# Nanobody substitutions against a DUF2493 protein

The target is a bacterial DUF2493 domain-containing protein.

Target sequence: MKLAVIGSKEFQDFRLLAIEIEKENNVTKIISGAALGTDSLARRYAIQNNIPLLEFPPDYAKYGTQAKHVRDNQIVNHCDKVLAFWDGVCEGTKYTMDYAHQQKVPVRIVWVGKPRTGNKM

Starting nanobody, numbered sequentially along the chain: QVQLAESGGGLVQAGGSLRLSCAASGRTSSLLAMGWFRQAPGKERDFVAGIDLGTGDTYYADSVKGRFTITRDNYKNTLYLQMDSLKPEDTAVYYCKGLEGAGYTVPLRDVWGQGTLVTVSS

Modelled complex:
Amino acid sequence: MKLAVIGSKEFQDFRLLAIEIEKENNVTKIISGAALGTDSLARRYAIQNNIPLLEFPPDYAKYGTQAKHVRDNQIVNHCDKVLAFWDGVCEGTKYTMDYAHQQKVPVRIVWVGKPRTGNKM
Amino acid sequence: QVQLAESGGGLVQAGGSLRLSCAASGRTSSLLAMGWFRQAPGKERDFVAGIDLGTGDTYYADSVKGRFTITRDNYKNTLYLQMDSLKPEDTAVYYCKGLEGAGYTVPLRDVWGQGTLVTVSS
């Protein structure tokens, strides 16, 4: 199963991300957006666990202001399921969840709060 | 369409307890997830606790872990937030949120209640 891992650039809880990915069965590839935060943690998890990683950076030269939305569509189009670390308000994460829903790709939401004090975590 | 109504807010002393309710009405079978958020004066709305209605998994903000418990009654379509060991910093308007997916051809819809005030006195 190809798992897309999405969430905000501010999400920094690697332990939670790892726990929640491990709840998913038969993950054979991780798909992410090559951004900071959630995407960086997904990359770390994939490397540490020897899981193939496919990253989609935005292509601003080709798509201009739509580059992030096109990239988010690419993430969804290459996965079987979306795991979203969502604070309930982040519109970028919501966009990807909306597109996945429209494409009949299952979405599981991990609700997260704002980062705690102590920026190292 | 789904509608959410919160109740159970009020004034309580620090160290006390309160239980919030969020009644969902309308096309409640389209809800995918529900959660509680709070907004203190002059601050942004923050996540408190949430539940995935498909799996039953629960999630908590670090500031409330061990003190707050989210539960649901699927039969009554009601979400609860049990708040124990309340602190003055928990003072806020508490909002219920739902994420509605009425069908695969429409975007997911954010549904908010009107809010219920919780005041924790020292």

All structures and binding effects here come from computation rather than experiment.

## Design 1: L99I, Y104W, L108I

Together, the CDR3 substitutions L99I, Y104W and L108I are predicted to weaken binding greatly. In the starting nanobody, Leu99 rests on target Trp86, Tyr104 on target His101 and Lys104, and Leu108 on the target helix at Met97, Asp98 and His101. The variant has no reliable pose, so the cause is unclear, though isoleucine's branch near the backbone may fit poorly. The starting design remains the incumbent.

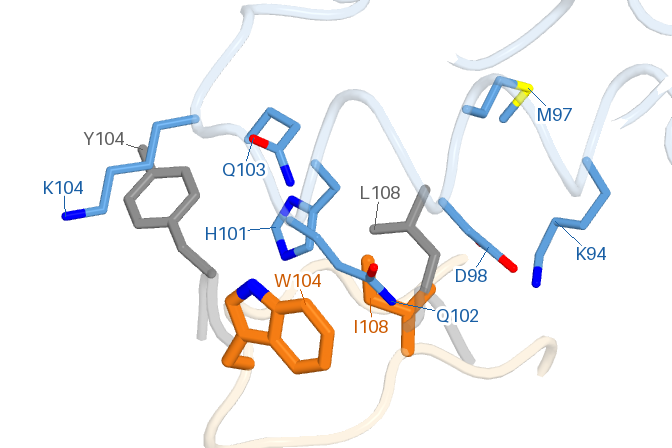
L108I and Y104W are overlaid on the starting pose, old side chains gray and new ones orange, with target residues including Met97, His101 and Lys104 in blue. In every panel, a dashed line is a polar contact in that particular model; some don't hold up in repeat predictions, and the text doesn't count them.

## Design 2: I51F, L99Y

Pairing I51F in CDR2 with L99Y has a strongly negative predicted effect. The incumbent's Ile51 only grazes target Trp111, while its Leu99 lies against target Trp86. Either new aromatic ring could be too bulky, but the variant cannot be placed well enough to tell.

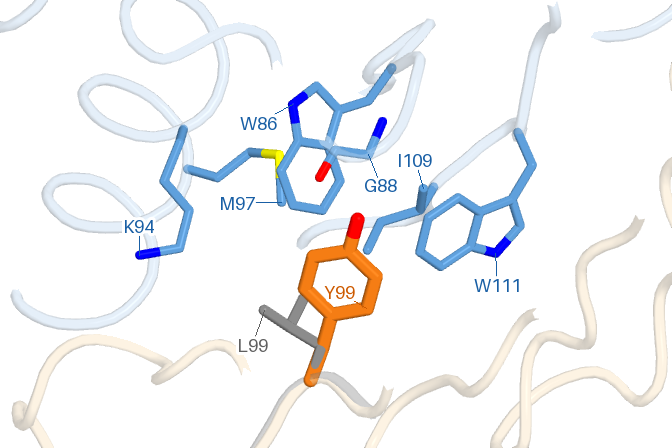
L99Y is overlaid on the starting pose near target Trp86, Met97 and Trp111.

## Design 3: D57S, Y59F, L108I

D57S, Y59F and L108I are jointly predicted to diminish binding. Removing the binder's Asp57, in CDR2, should relieve repulsion from target Glu20, and phenylalanine keeps the ring that binder Tyr59 sets against target Val110 and Trp111. Losing the hydroxyl or reshaping binder residue 108 may outweigh that relief, although no trustworthy pose is available to check.

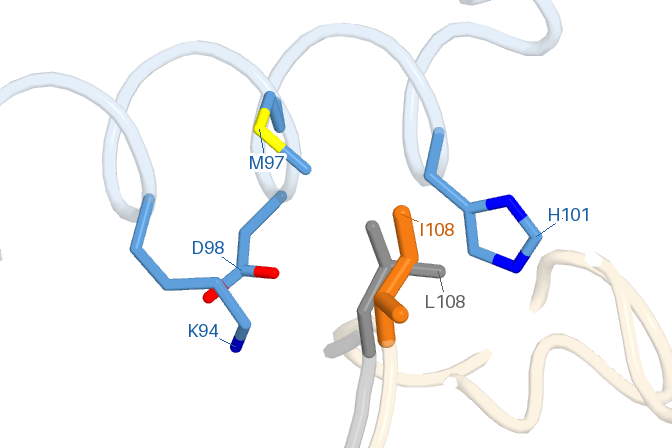
L108I is shown with target Lys94, Met97, Asp98 and His101.

## Design 4: Y104V, V106I

With Y104V and V106I in CDR3, the predicted effect is sharply negative. Valine removes the binder ring that covers target His101 and Lys104, and isoleucine enlarges a side chain that only brushes target His101 and Gln102. The new geometry is too uncertain to assign blame.

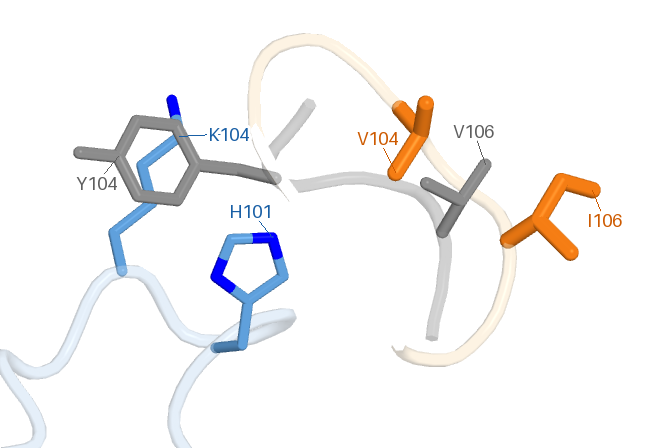
Y104V and V106I are laid onto the starting pose beside target His101 and Lys104.

## Design 5: D52N, G103T, V106S

The combination of D52N, G103T and V106S is predicted to boost binding greatly. In CDR2, Asp52 hardly reaches target Arg108 and Ile109, whereas Asn52 hydrogen-bonds to the target's Ile109 backbone and to its Trp111. An amide can donate hydrogen bonds as well as accept them, which plausibly suits this strand better than a carboxylate.

In CDR3, Thr103 keeps the backbone hydrogen bond to target His101, and Ser106 stays peripheral. The contacts point toward D52N, though it is not tested alone. All three substitutions carry forward in the new incumbent.

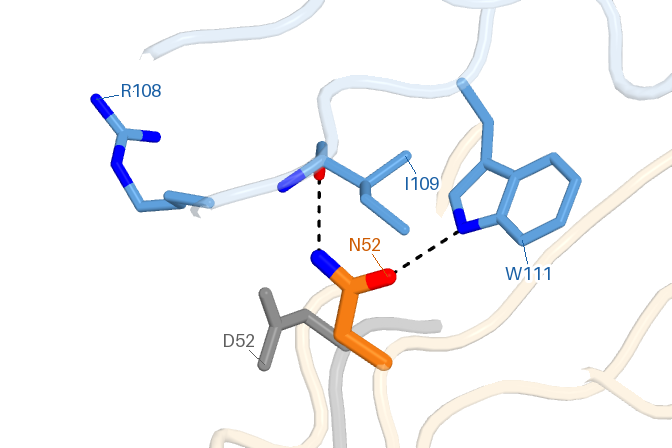
D52N is shown beside target Arg108, Ile109 and Trp111.

## Design 6: A33T, Y59H, T103I

Introducing A33T, Y59H and T103I is predicted to weaken binding severely. The incumbent's Ala33, in CDR1, sits against target Trp111, and its Tyr59 now adds a hydrogen bond to the target's Ile109 backbone. Threonine might crowd the tryptophan and histidine might fall short of the strand, but without a dependable pose these are guesses.

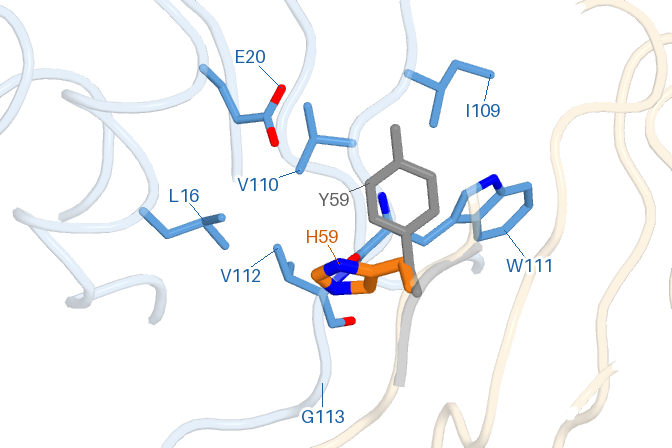
Y59H is overlaid on the incumbent's pose near target Ile109, Val110 and Trp111.

## Design 7: T55S, G101N, Y104A

For T55S, G101N and Y104A, the predicted effect is positive. Binder Gly101 scarcely meets target His101, but asparagine both hydrogen-bonds to that histidine and packs against it. Binder Ala104 gives up the tyrosine's packing, and binder Leu108 loses its packing on target Asp98. CDR2 position 55 makes no lasting contact either way.

The new polar contact may more than repay those losses, and a ring at binder position 104 appears dispensable in this setting. This design becomes the incumbent.

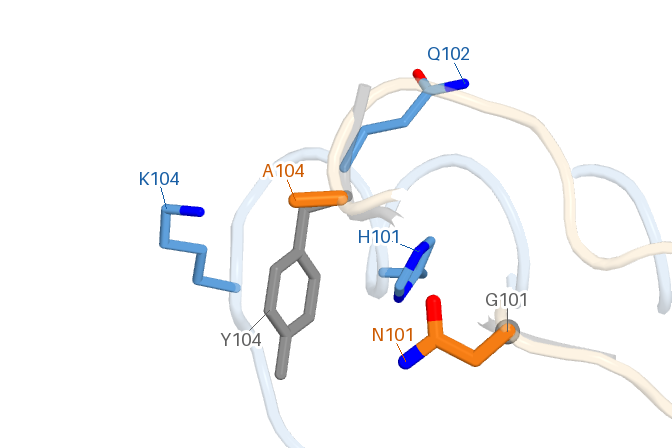
Y104A and G101N appear with target His101, Gln102 and Lys104.

## Design 8: Y59I, A104N, S106Y

Y59I, A104N and S106Y are predicted to diminish binding substantially. Isoleucine cannot reproduce the ring or hydroxyl that binder Tyr59 presents to the target strand. The other two substitutions add bulk where CDR3 only skims target His101 and Gln102. No credible pose emerges to separate these effects.

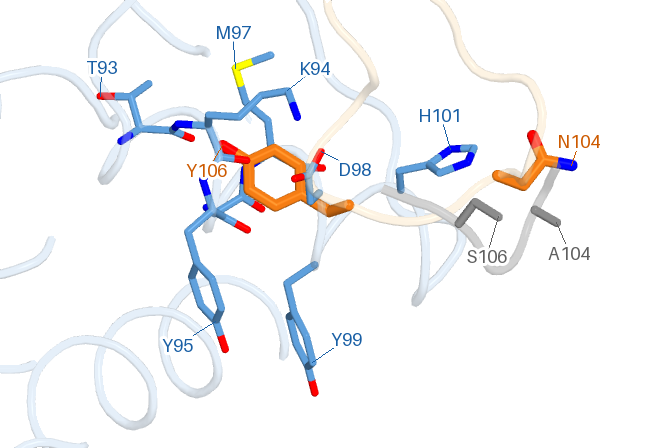
S106Y and A104N are laid onto the incumbent's pose near target Lys94, Asp98 and His101.

## Design 9: Y59V, T103S

The predicted effect of Y59V with T103S is strongly negative. Binder Thr103 reaches target His101 through a backbone hydrogen bond, which serine could in principle keep. Suspicion therefore falls on losing the tyrosine's contacts with target Ile109, Val110 and Trp111, though the variant's placement is unresolved.

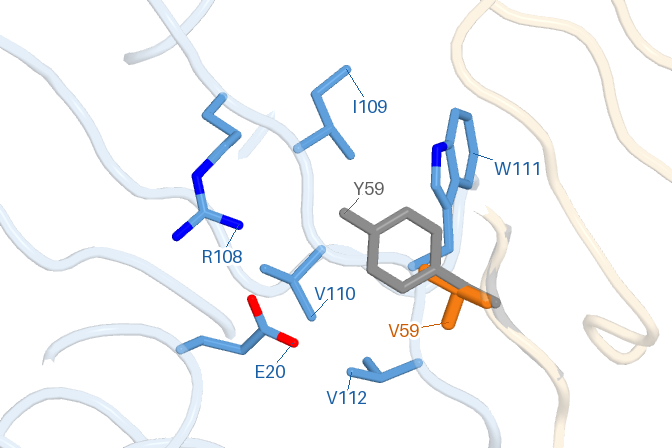
Y59V is overlaid on the incumbent's pose beside target Ile109, Val110 and Trp111.

## Design 10: Y59F, L99F

Combining Y59F and L99F is predicted to weaken binding greatly. The modelled nanobody moves to another site: its Phe59 lies on target Pro57, Pro58 and Asp59, and its Phe99 on target Tyr60, Gly64 and Thr65. These contacts replace the old ones around target Trp111 and Trp86, suggesting that the missing hydroxyl, the added ring or both disfavor the original fit.

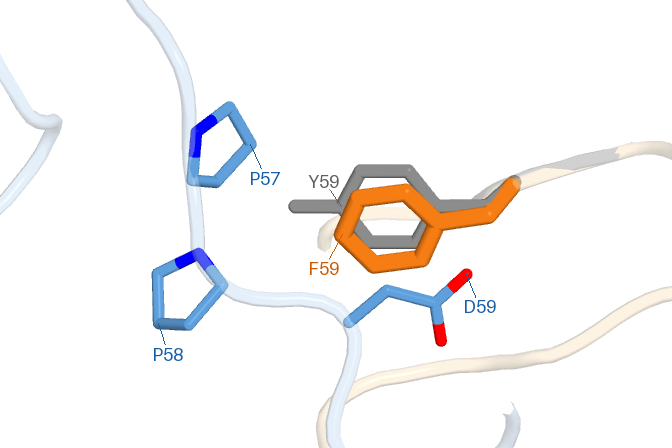
Y59F is shown with target Pro57, Pro58 and Asp59, the incumbent laid onto the variant's pose.

## Design 11: A104V, D110Y

A104V and D110Y, both in CDR3, have a large negative predicted effect. The incumbent's Ala104 makes only glancing contact around target His101, as does its Asp110 with target Trp86 and Lys94. Such light contacts do not explain the result, and the variant yields no reliable pose.

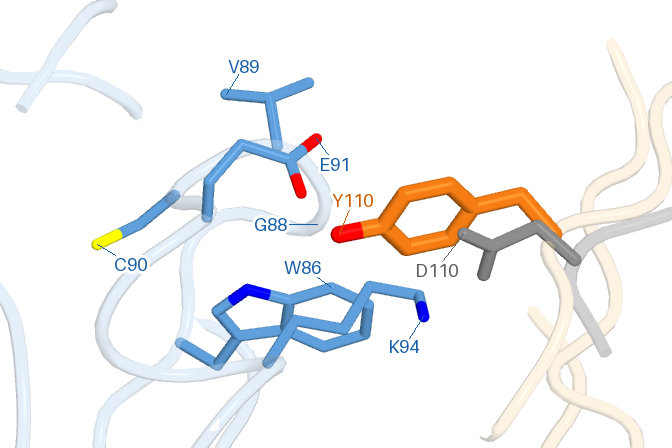
D110Y is shown near target Trp86, Glu91 and Lys94.

## Design 12: L99Y, N101Q, L108E

Taken together, L99Y, N101Q and L108E are predicted to diminish binding sharply. They enlarge the leucine on target Trp86, lengthen the amide bonded to target His101, and introduce a carboxylate near target Asp98. Crowding, poor hydrogen-bond geometry and repulsion are all plausible, but the complex is too uncertain to distinguish them.

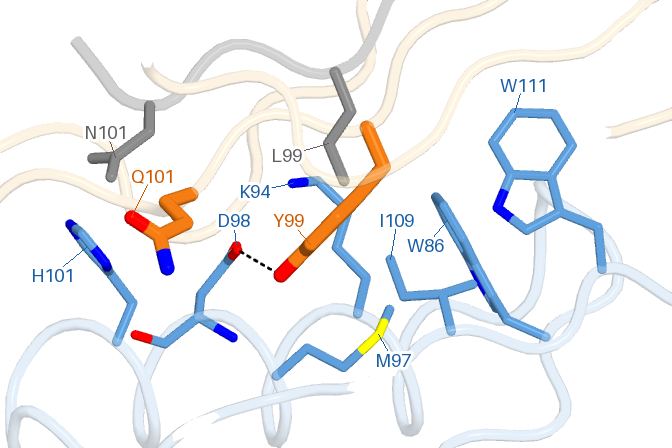
L99Y and N101Q appear with target Trp86, Met97 and His101.

## Design 13: L99P, L108T, D110N

With L99P, L108T and D110N, the predicted effect is heavily negative. The binder loses the leucines that meet target Trp86 and His101, along with a negative charge near target Lys94. Proline also restricts the backbone and could distort CDR3, although there is no dependable structure to confirm it.

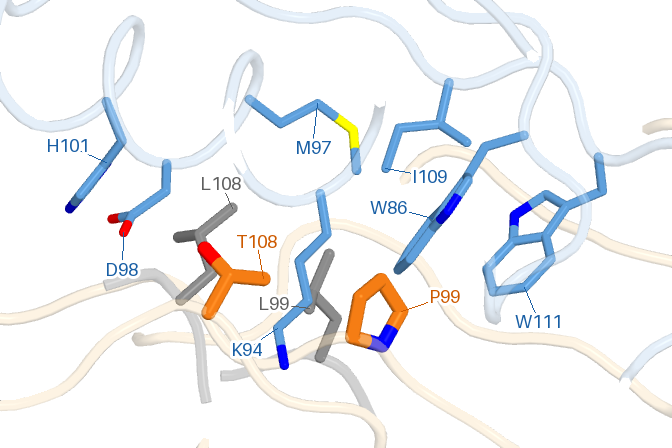
L108T and L99P are shown with target Trp86, Asp98 and His101.

## Design 14: L99Q, A104V, L108F

The set L99Q, A104V and L108F is predicted to weaken binding drastically. Glutamine puts a polar group where leucine lies on target Trp86, while the other substitutions add hydrophobic bulk near target His101. The variant finds no convincing pose, and this design alone cannot show which change is responsible.

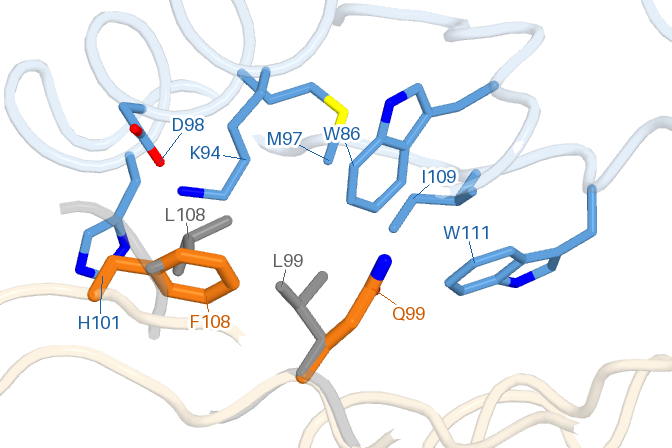
L108F and L99Q are overlaid on the incumbent's pose near target Trp86, Met97 and His101.

## Design 15: T103H, L108F

T103H with L108F is predicted to strengthen binding. Binder Phe108 keeps the backbone hydrogen bonds to target Lys94 and Asp98, and extends the leucine's packing on target His101 to Met97 and Asp98. Binder His103 retains the backbone bond to target His101.

The broader ring probably covers the helix better, though the histidine may also contribute. L108F is thus tolerated here, which points to L99Q or A104V as the trouble in design 14. T103H and L108F both pass into the incumbent.

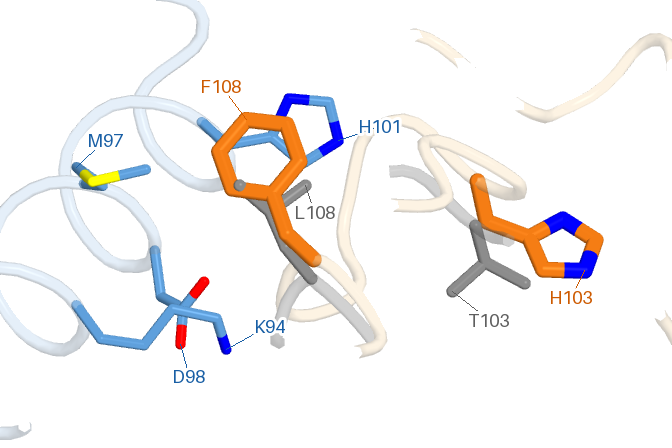
L108F and T103H are shown with target Lys94, Met97, Asp98 and His101.

## Design 16: A33V, N52I, N101Y

A33V, N52I and N101Y have a strongly negative predicted effect. The binder loses the asparagine bonded to target Ile109 and Trp111 and the one bonded to target His101, while valine may crowd the tryptophan. Any of these could matter, since the variant cannot be positioned reliably.

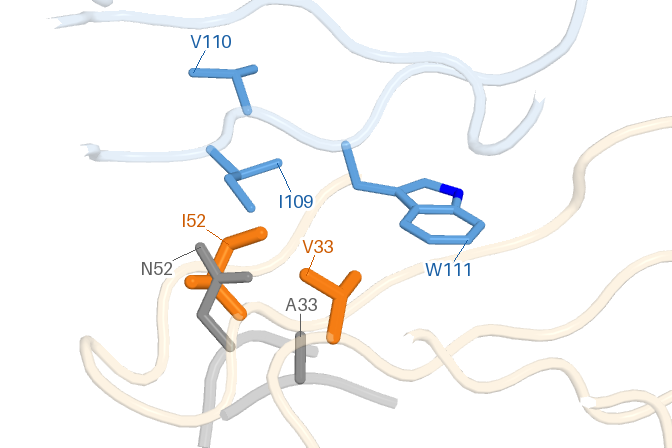
N52I and A33V appear beside target Ile109, Val110 and Trp111.

## The final design: D52N, T55S, G101N, G103H, Y104A, V106S, L108F

Design 15 is the best overall. Its modelled interface is confident, and its substitutions are predicted to strengthen binding greatly relative to the start.

Final sequence: QVQLAESGGGLVQAGGSLRLSCAASGRTSSLLAMGWFRQAPGKERDFVAGINLGSGDTYYADSVKGRFTITRDNYKNTLYLQMDSLKPEDTAVYYCKGLENAHATSPFRDVWGQGTLVTVSS

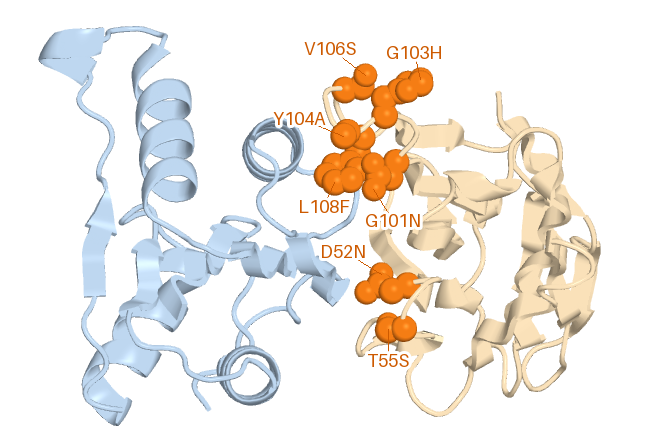
The whole complex shows the target in pale blue and the binder in pale orange, with side chains that differ from the start as orange spheres.

## What this target wants from a binder

Along the target strand from Ile109 to Trp111, the predictions favor a binder with a neutral amide at 52, tyrosine at 59 and a small alanine at 33. Framework Phe37 and Phe47 also pack against target Trp111, while framework Glu44 and Asp46 form salt bridges with target Lys114. These four are never varied, nor is binder Lys97, which bonds to the target's Gly88 backbone.

In CDR3, the predictions favor leucine at 99 against target Trp86, asparagine at 101 bonded to target His101, and phenylalanine at 108 across the helix. Binder positions 103 and 104 contribute backbone hydrogen bonds, and alanine suffices at 104.

The predictions argue most consistently against replacing binder Tyr59 or Leu99, since every design that does so fares worse, even with a similar side chain. They also caution against enlarging binder Ala33 or placing a beta-branched or acidic residue at binder position 108. Because the substitutions always come in groups, each of these preferences remains an inference.